Side-chain changes in a minibinder against YdaF

The target was the putative ribosomal N-acetyltransferase YdaF.

Target sequence: MLQLNFEPFPEFESERLIFTRTVSSDFPEVIRLRSDPETMKFIPRPYILTEQDALDHIANIDEKINALEGINWAIRIKNSTKLSGLAGHYRIQPEHFRAEIGYMLLPEYHGKGFMTEALQRLVTYGFEEMKLHSIEAVIDPRNDASEKVLIKNGFVKEAHFKENEYYNGEFIDSVVYSILNK

Starting binder sequence: GRRRTKWNFFDDDDDEQAMFNAIINSYVPDGMADEEKRVILTQMIPAIEAEIGEVKAVLAAETDFEEKYAIRRVILILRRFNREVKKRLRAL

Here is the predicted structure of the unmutated complex.
């Protein structure tokens, strides 16, 4: 199986972004990310509305990192301490040298190429440092912005599952994109 | 088959959540008085924390990567279960 080690926690940069550990003081932005209808539009999960629930979410992030089940980062604009988003390889399959990538940005950072930049950096980290063979992303096909970001980063559509999820009274589709390390 | 996580999202395993709820409900069934539920849930928390401590000692003594990985998953599951117990207790 793939042998991972996240100690010390890997922090790095892209052209405009800094990738750091998510810390307890980030809870206000975590609440915003998980309670904003725009950021949650294509995410079939309950909102996070309280400080304690946000702190529990941050604790779960750390617990997953410690268990090598996933790794994610706070995304920050250079020269800012504020969390602008969350992104990472949040479901790792060491037996398959594969991970699922996920990402969220606060609405004020949309449309500026930040997500394309972040995804490129995280794919590079996954292939070069984690030694992954492949990375997948699963999106709602109605999420045109995410689809464009994936295509720009060289992901290829592999599957479209019709009405395979049920959430909030609605049957929804899933589309799988992936990229190989070669 | 589980529900796949969307590109903007990190989340817990839904089947694991259902298992935790079933276990907790077996200890504090719906017909039980809230004060009795509170006593039981309060006692469960330090018991789970003690189990986590014991498993951490096993992890510290282990040198094989695949065994360490398996032990880390046990710790993760126990911590998630304890969080669910605490959440249930807060909701009383």
């Amino acid at each position: 199986m793939l042998q991972l080690n996240f100690e010390p926690f890997p922090e790095f940069e892209s052209e405009r972004l800094i990738f750091t550990r998510t810390v307890s003081s980030d809870f206000p932005e975590v609440i915003r990310l998980r309670s904003d209808p725009e950021t949650m539009k294509f995410i079939p999960r309950p909102y996070i509305l309280t400080e304690q629930d946000a702190l529990d979410h941050i604790a779960n992030i750390d617990e997953k990192i410690n268990a090598l089940e996933g790794i994610n980062w706070a995304i920050r604009i250079k020269n800012s301490t504020k969390l602008s988003g969350l992104a990472g390889h949040y479901r790792i399959q060491p037996e398959h040298f594969r991970a699922e990538i996920g990402y969220m940005l606060l609405p004020e950072y949309h449309g500026k190429g930040f997500m394309t930049e972040a995804l490129q950096r995280l794919v590079t980290y996954g292939f070069e440092e984690m030694k992954l063979h492949s990375i997948e992303a699963v999106i709602d096909p109605r999420n045109d912005a995410s689809e464009k970001v994936l295509i720009k980063n060289g992901f290829v559509k592999e599957a479209h599952f019709k009405e395979n999820e049920y959430y909030n009274g609605e049957f929804i589709d899933s589309v799988v994109y992936s990229i190989l390390n070669k | 088959g589980r529900r796949r996580t969307k590109w903007n999202f990190f989340d817990d395993d839904d089947d694991e959540q259902a298992m935790f709820n079933a276990i907790i409900n077996s200890y504090v069934p719906d017909g039980m008085a809230d004060e009795e539920k509170r006593v039981i849930l309060t006692q469960m928390i330090p018991a789970i924390e003690a189990e986590i401590g014991e498993v951490k000692a096993v992890l510290a003594a282990e040198t094989d990567f695949e065994e360490k990985y398996a032990i880390r998953r046990v710790i993760l599951i126990l911590r998630r279960f304890n969080r669910e117990v605490k959440k249930r207790l807060r909701a009383l």

Every structure and outcome described here was a computed prediction, not a laboratory measurement.

Trial 1 made the change R83K in binder helix 3, and predicted binding was weaker. Lysine kept the positive charge but lacked arginine's broad guanidinium group. Neither design could be placed confidently on the target, so contacts could not explain the loss. The start remained the working design.

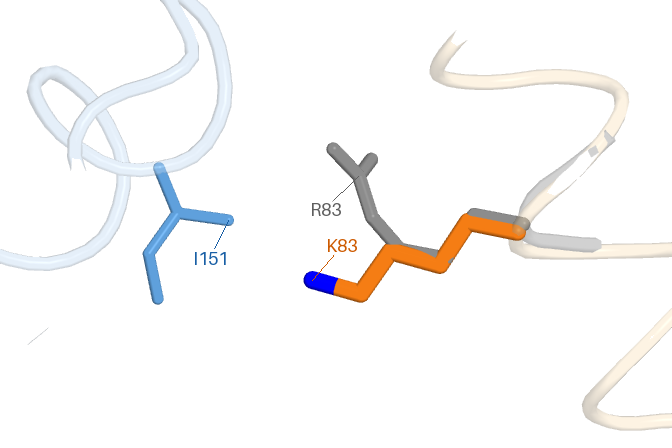
R83K near target Ile151, with the old binder laid onto the new pose, the old side chain gray, the new one orange and target residues blue. The close-ups each come from a single predicted structure, whose polar contacts are dashed; the text counts only contacts that most of the models share.

Trial 2, D14E in helix 1, ranked about the same and was not kept. The longer glutamate preserved the negative charge and found no steady partner on the target.

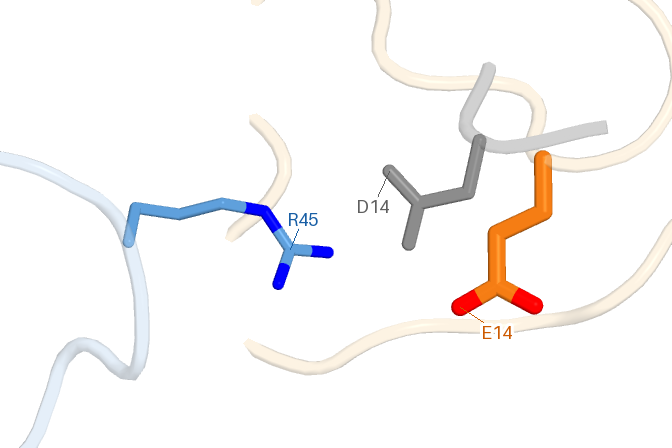
D14E beside target Arg45.

In trial 3, the loop change W7I had a negative predicted effect. A large aromatic ring gave way to a smaller, branched side chain, but the binder's placement stayed uncertain and the cause was unclear.

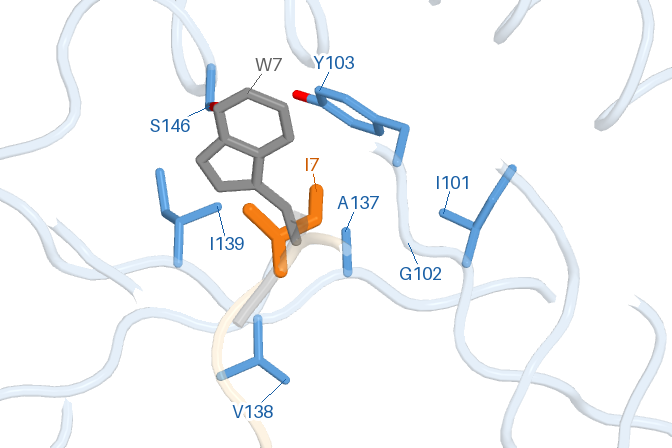
W7I with target residues including Tyr103, Val138 and Ser146.

Trial 4 introduced F10Y in the same loop, and computed binding went down. Tyrosine added a hydroxyl, which can be costly to bury, although no reliable pose was available to support that explanation.

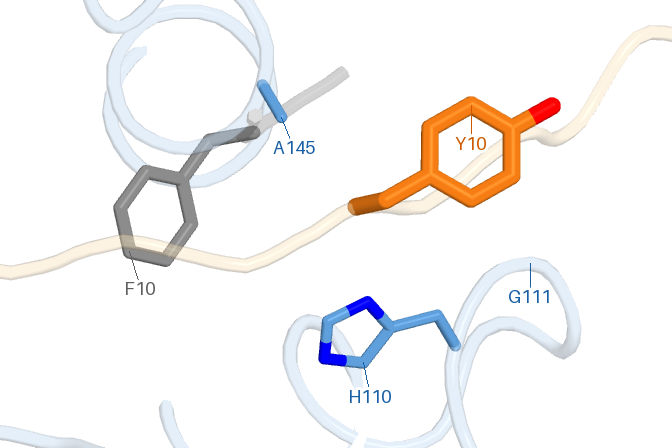
F10Y with target His110, Gly111 and Ala145, the old binder laid onto the new pose.

F9Q, in trial 5, ranked worse. Trading a phenyl ring for a polar amide may have removed useful hydrophobic surface, but neither residue had contacts that could be trusted.

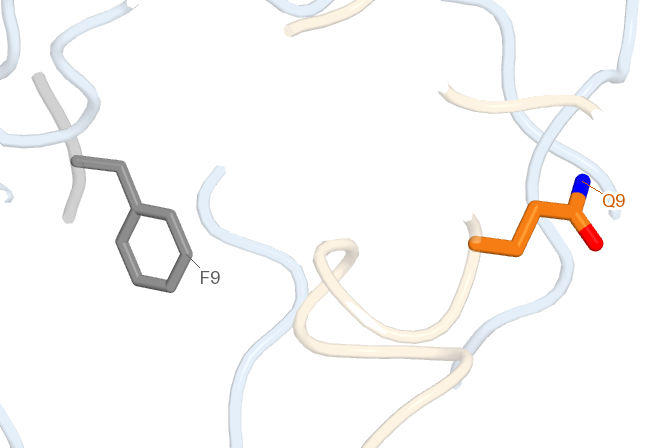
F9Q, with the old binder laid onto the new pose and no target residue close enough to draw.

Trial 6, D11K, was predicted to impair binding. It reversed a charge in the binder's loop, though the uncertain placement left no particular target residue to blame.

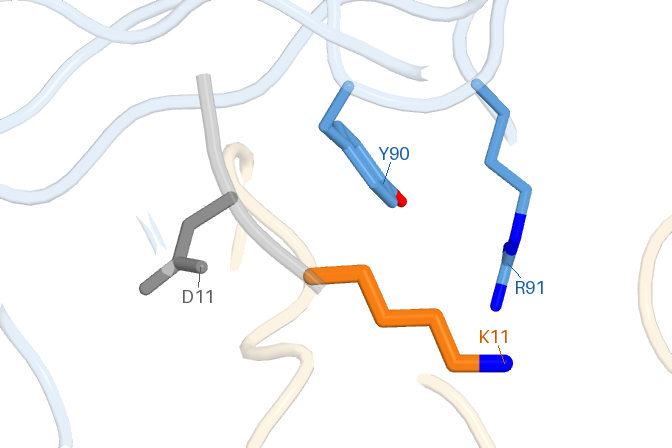
D11K near target Tyr90 and Arg91, with the old binder overlaid on the new pose.

Trial 7 put E66M into helix 3, and predicted binding weakened. An acid became a flexible, nonpolar side chain, again without a dependable pose to explain the result. The working design was still the starting sequence.

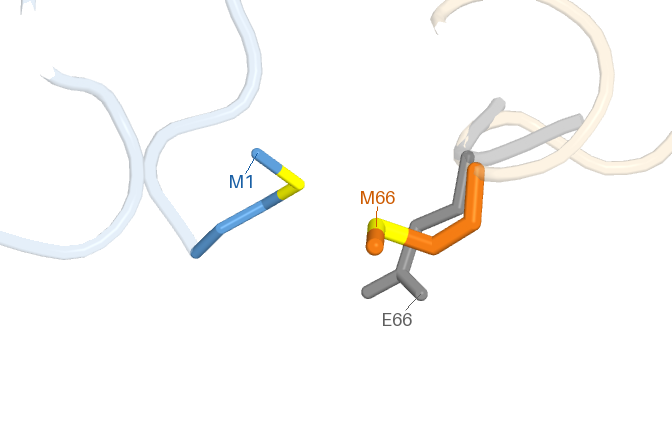
E66M beside target Met1.

In trial 8, R80Q in helix 3 had a positive predicted effect. The binder could now be placed, with Gln80 just brushing target Asn60 and Lys64. Such light contact hardly explained the gain, but removing a long, positive side chain near Lys64 may have relieved repulsion. R80Q was carried forward.

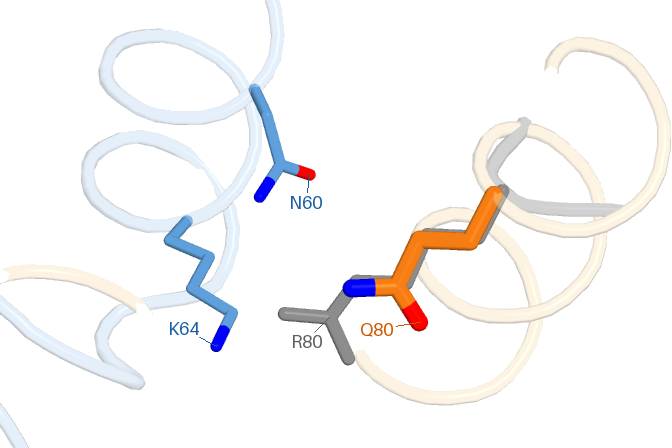
R80Q with target Asn60 and Lys64.

Trial 9 made W7G, and computed binding went up. Binder Trp7 had rested against target Ile43, whereas Gly7 formed a backbone hydrogen bond to target Ser146. Binder Asn8 gained packing against target Met104, and binder Phe9 against target Gly102 and Ala137, while binder Thr5 lost its hydrogen bond to target Arg45. Since isoleucine had ranked worse here, albeit in the starting sequence, the benefit may have come from glycine's particular backbone freedom, which could let the loop settle differently. W7G joined the working design.

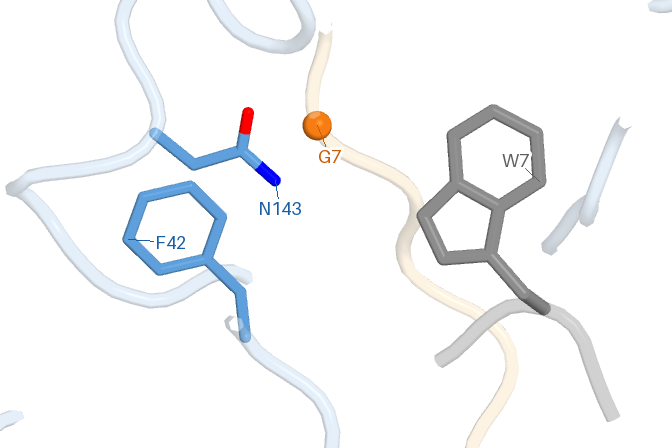
W7G near target Phe42 and Asn143, with the old binder laid onto the new pose.

Trial 10, E66D, ranked far worse and was dropped. Binder Glu66 had lain against target Met1, and with aspartate the binder no longer had a reliable pose. The charge was unchanged, so shorter reach or aspartate's lower preference for helices may have been responsible.

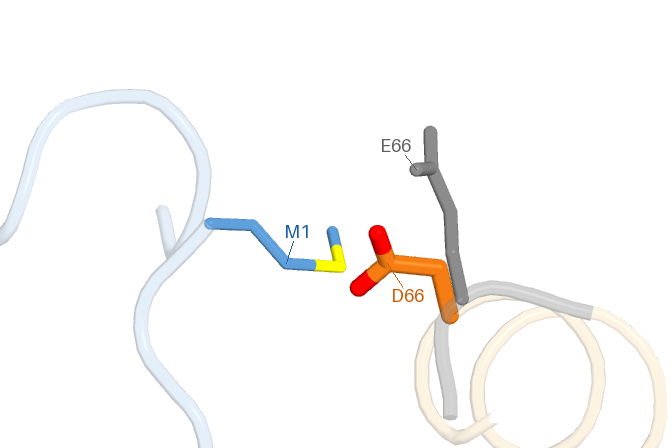
E66D beside target Met1, with the variant laid onto the earlier design's pose.

With F10I in trial 11, predicted binding was far weaker. Binder Phe10 had nestled among target Asn72, Leu86, Ala87, Tyr90, Gly102, Tyr103 and Met104, but Ile10 reached only Ile43, and the pose shifted. Binder Asp13 switched its salt bridge from target Arg34 to Lys64, binder Asp14 picked up target Arg34 and His57, and binder Asn8 lost a hydrogen bond to the backbone of target Thr39. Isoleucine was hydrophobic but probably could not fill the space of a flat ring. Together with the earlier tyrosine result, this suggested a preference for a plain aromatic side chain, and Phe10 stayed.

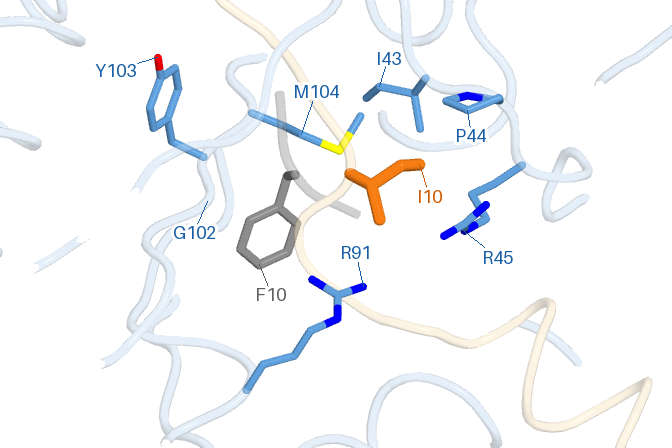
F10I with target residues including Ile43, Gly102, Tyr103 and Met104.

Trial 12, L76Y in helix 3, had a large negative predicted effect. Binder Leu76 had fitted against target Glu63, Lys64, Ala67 and Glu69, where even the charged residues offered carbon stems for nonpolar packing. The tyrosine variant could not be placed with confidence, perhaps because its rigid, hydroxyl-tipped ring was too bulky for that spot. Leucine was retained.

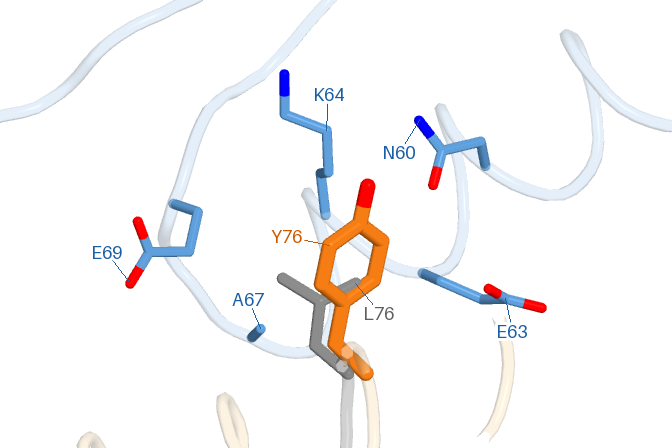
L76Y with target Asn60, Glu63, Lys64, Ala67 and Glu69, the variant overlaid on the earlier pose.

Trial 13 introduced R83H, and computed binding fell sharply. Binder Arg83 had packed against target Asp56 and Asn60 and formed a salt bridge with Glu63, while histidine left the pose uncertain. Being shorter and mostly neutral, it was probably a poor partner for this acidic patch. Lysine had also ranked worse, so arginine's reach and shape may have mattered as well as its charge. Arg83 stayed.

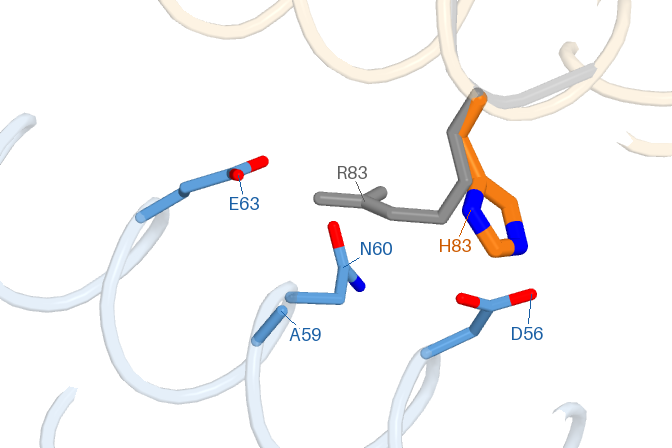
R83H with target Asp56, Ala59, Asn60 and Glu63, the variant laid onto the earlier pose.

Trial 14 combined Y69L and R79S in helix 3, and the pair was predicted to improve binding. Binder Tyr69 had touched target Met1, Leu68 and Pro94 and hydrogen-bonded to Glu69, whereas Leu69 kept only the nonpolar contact with Leu68. Binder Ser79 lay against target Glu63, as Arg79 had, and binder Arg72 gained a hydrogen bond to the backbone of target Asn66. The smaller side chains may have let the helix seat more comfortably, but neither change could be credited alone. Both entered the working design.

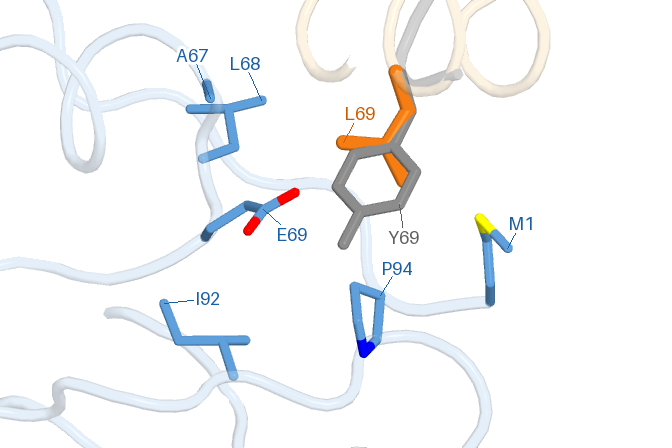
Y69L with target residues including Met1, Leu68, Glu69 and Pro94.

In trial 15, the loop change D12V gave stronger predicted binding. Binder Asp12 had contacted target Tyr90 and made a backbone hydrogen bond to target Lys64, while Val12 only grazed target Arg45 and Asn60. The pose shifted, however. Binder Phe9 lost its backbone pairing with target Tyr103 and its contact with Ser146, and gained a backbone hydrogen bond to target His57. Binder Phe10 left target Met104, gaining packing against Lys64 and a backbone hydrogen bond to Asn60. The benefit therefore seemed indirect, with valine perhaps favoring a loop shape that suited this target helix. D12V was kept.

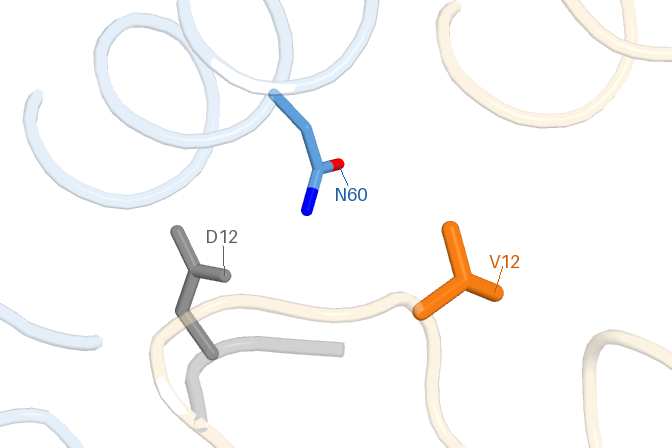
D12V near target Asn60, with the old binder laid onto the new pose.

Trial 16 paired E66I with Q80H and ranked far worse. Binder Ile66 touched target Met1 as glutamate had. Binder Gln80 had by now formed a hydrogen bond to target Asn60, but His80 only skimmed Asn60, Glu63 and Lys64. In the loop, binder Phe9 lost target Ile43 and its hydrogen bond to His57 while gaining Tyr90, and binder Phe10 exchanged target Lys64 for His57 and Leu86. The lost hydrogen bonds may have contributed, yet other replacements of Glu66 had also ranked worse, so the blame could not be assigned to one change. Neither was kept.

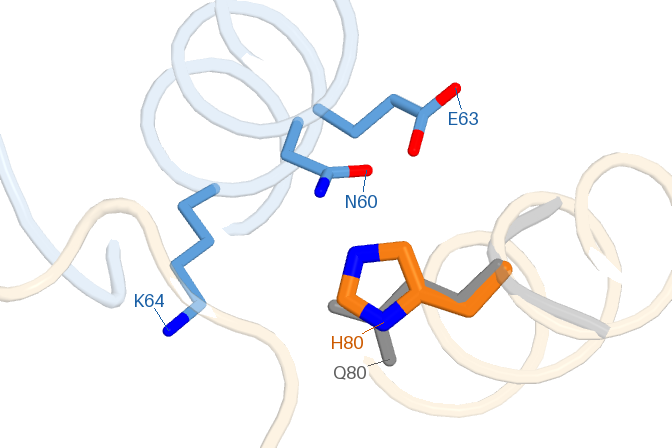
Q80H with target Asn60, Glu63 and Lys64.

The best design overall was that of trial 15, carrying W7G, D12V, Y69L, R79S and R80Q. It ranked far better than the start, and its interface was predicted with confidence.

Final binder sequence: GRRRTKGNFFDVDDDEQAMFNAIINSYVPDGMADEEKRVILTQMIPAIEAEIGEVKAVLAAETDFEEKLAIRRVILILSQFNREVKKRLRAL

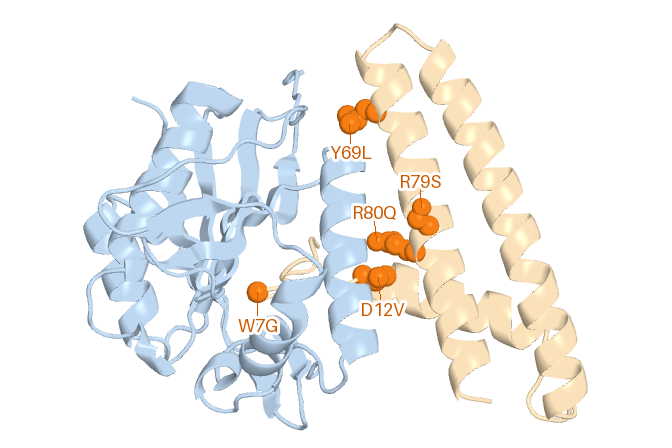
The whole final complex, with the target pale blue, the binder pale orange and the side chains that differ from the start as orange spheres.

The predictions favored a binder that held this target with both its loop and helix 3. In the loop they favored phenylalanine at position 9, against target Ile43 and Met104, and at position 10, among target residues including Ile61, Lys64, Ile71 and Tyr90. Acids suited positions 11 and 14, both pairing with target Arg45 and the former also with Arg34. Glycine at 7 and valine at 12 were preferred, probably for the loop shape they allowed.

Along helix 3, the predictions favored glutamate at 66 beside target Met1, leucine at 76 against target Ala67, neutral glutamine at 80 for target Asn60, and arginine at 83 for target Glu63, with binder Leu69 and Ser79 supported only as a pair. Binder Phe65 added packing near the target's amino terminus, and binder Lys6, Arg73, Lys87 and Arg90 formed salt bridges with target acids, though none of these was varied. The changes to avoid, by these predictions, were removing either loop phenyl ring, adding a hydroxyl at 10, reversing the charge at 11, putting a bulky ring at 76, and replacing Glu66 or Arg83, even with a residue of the same charge.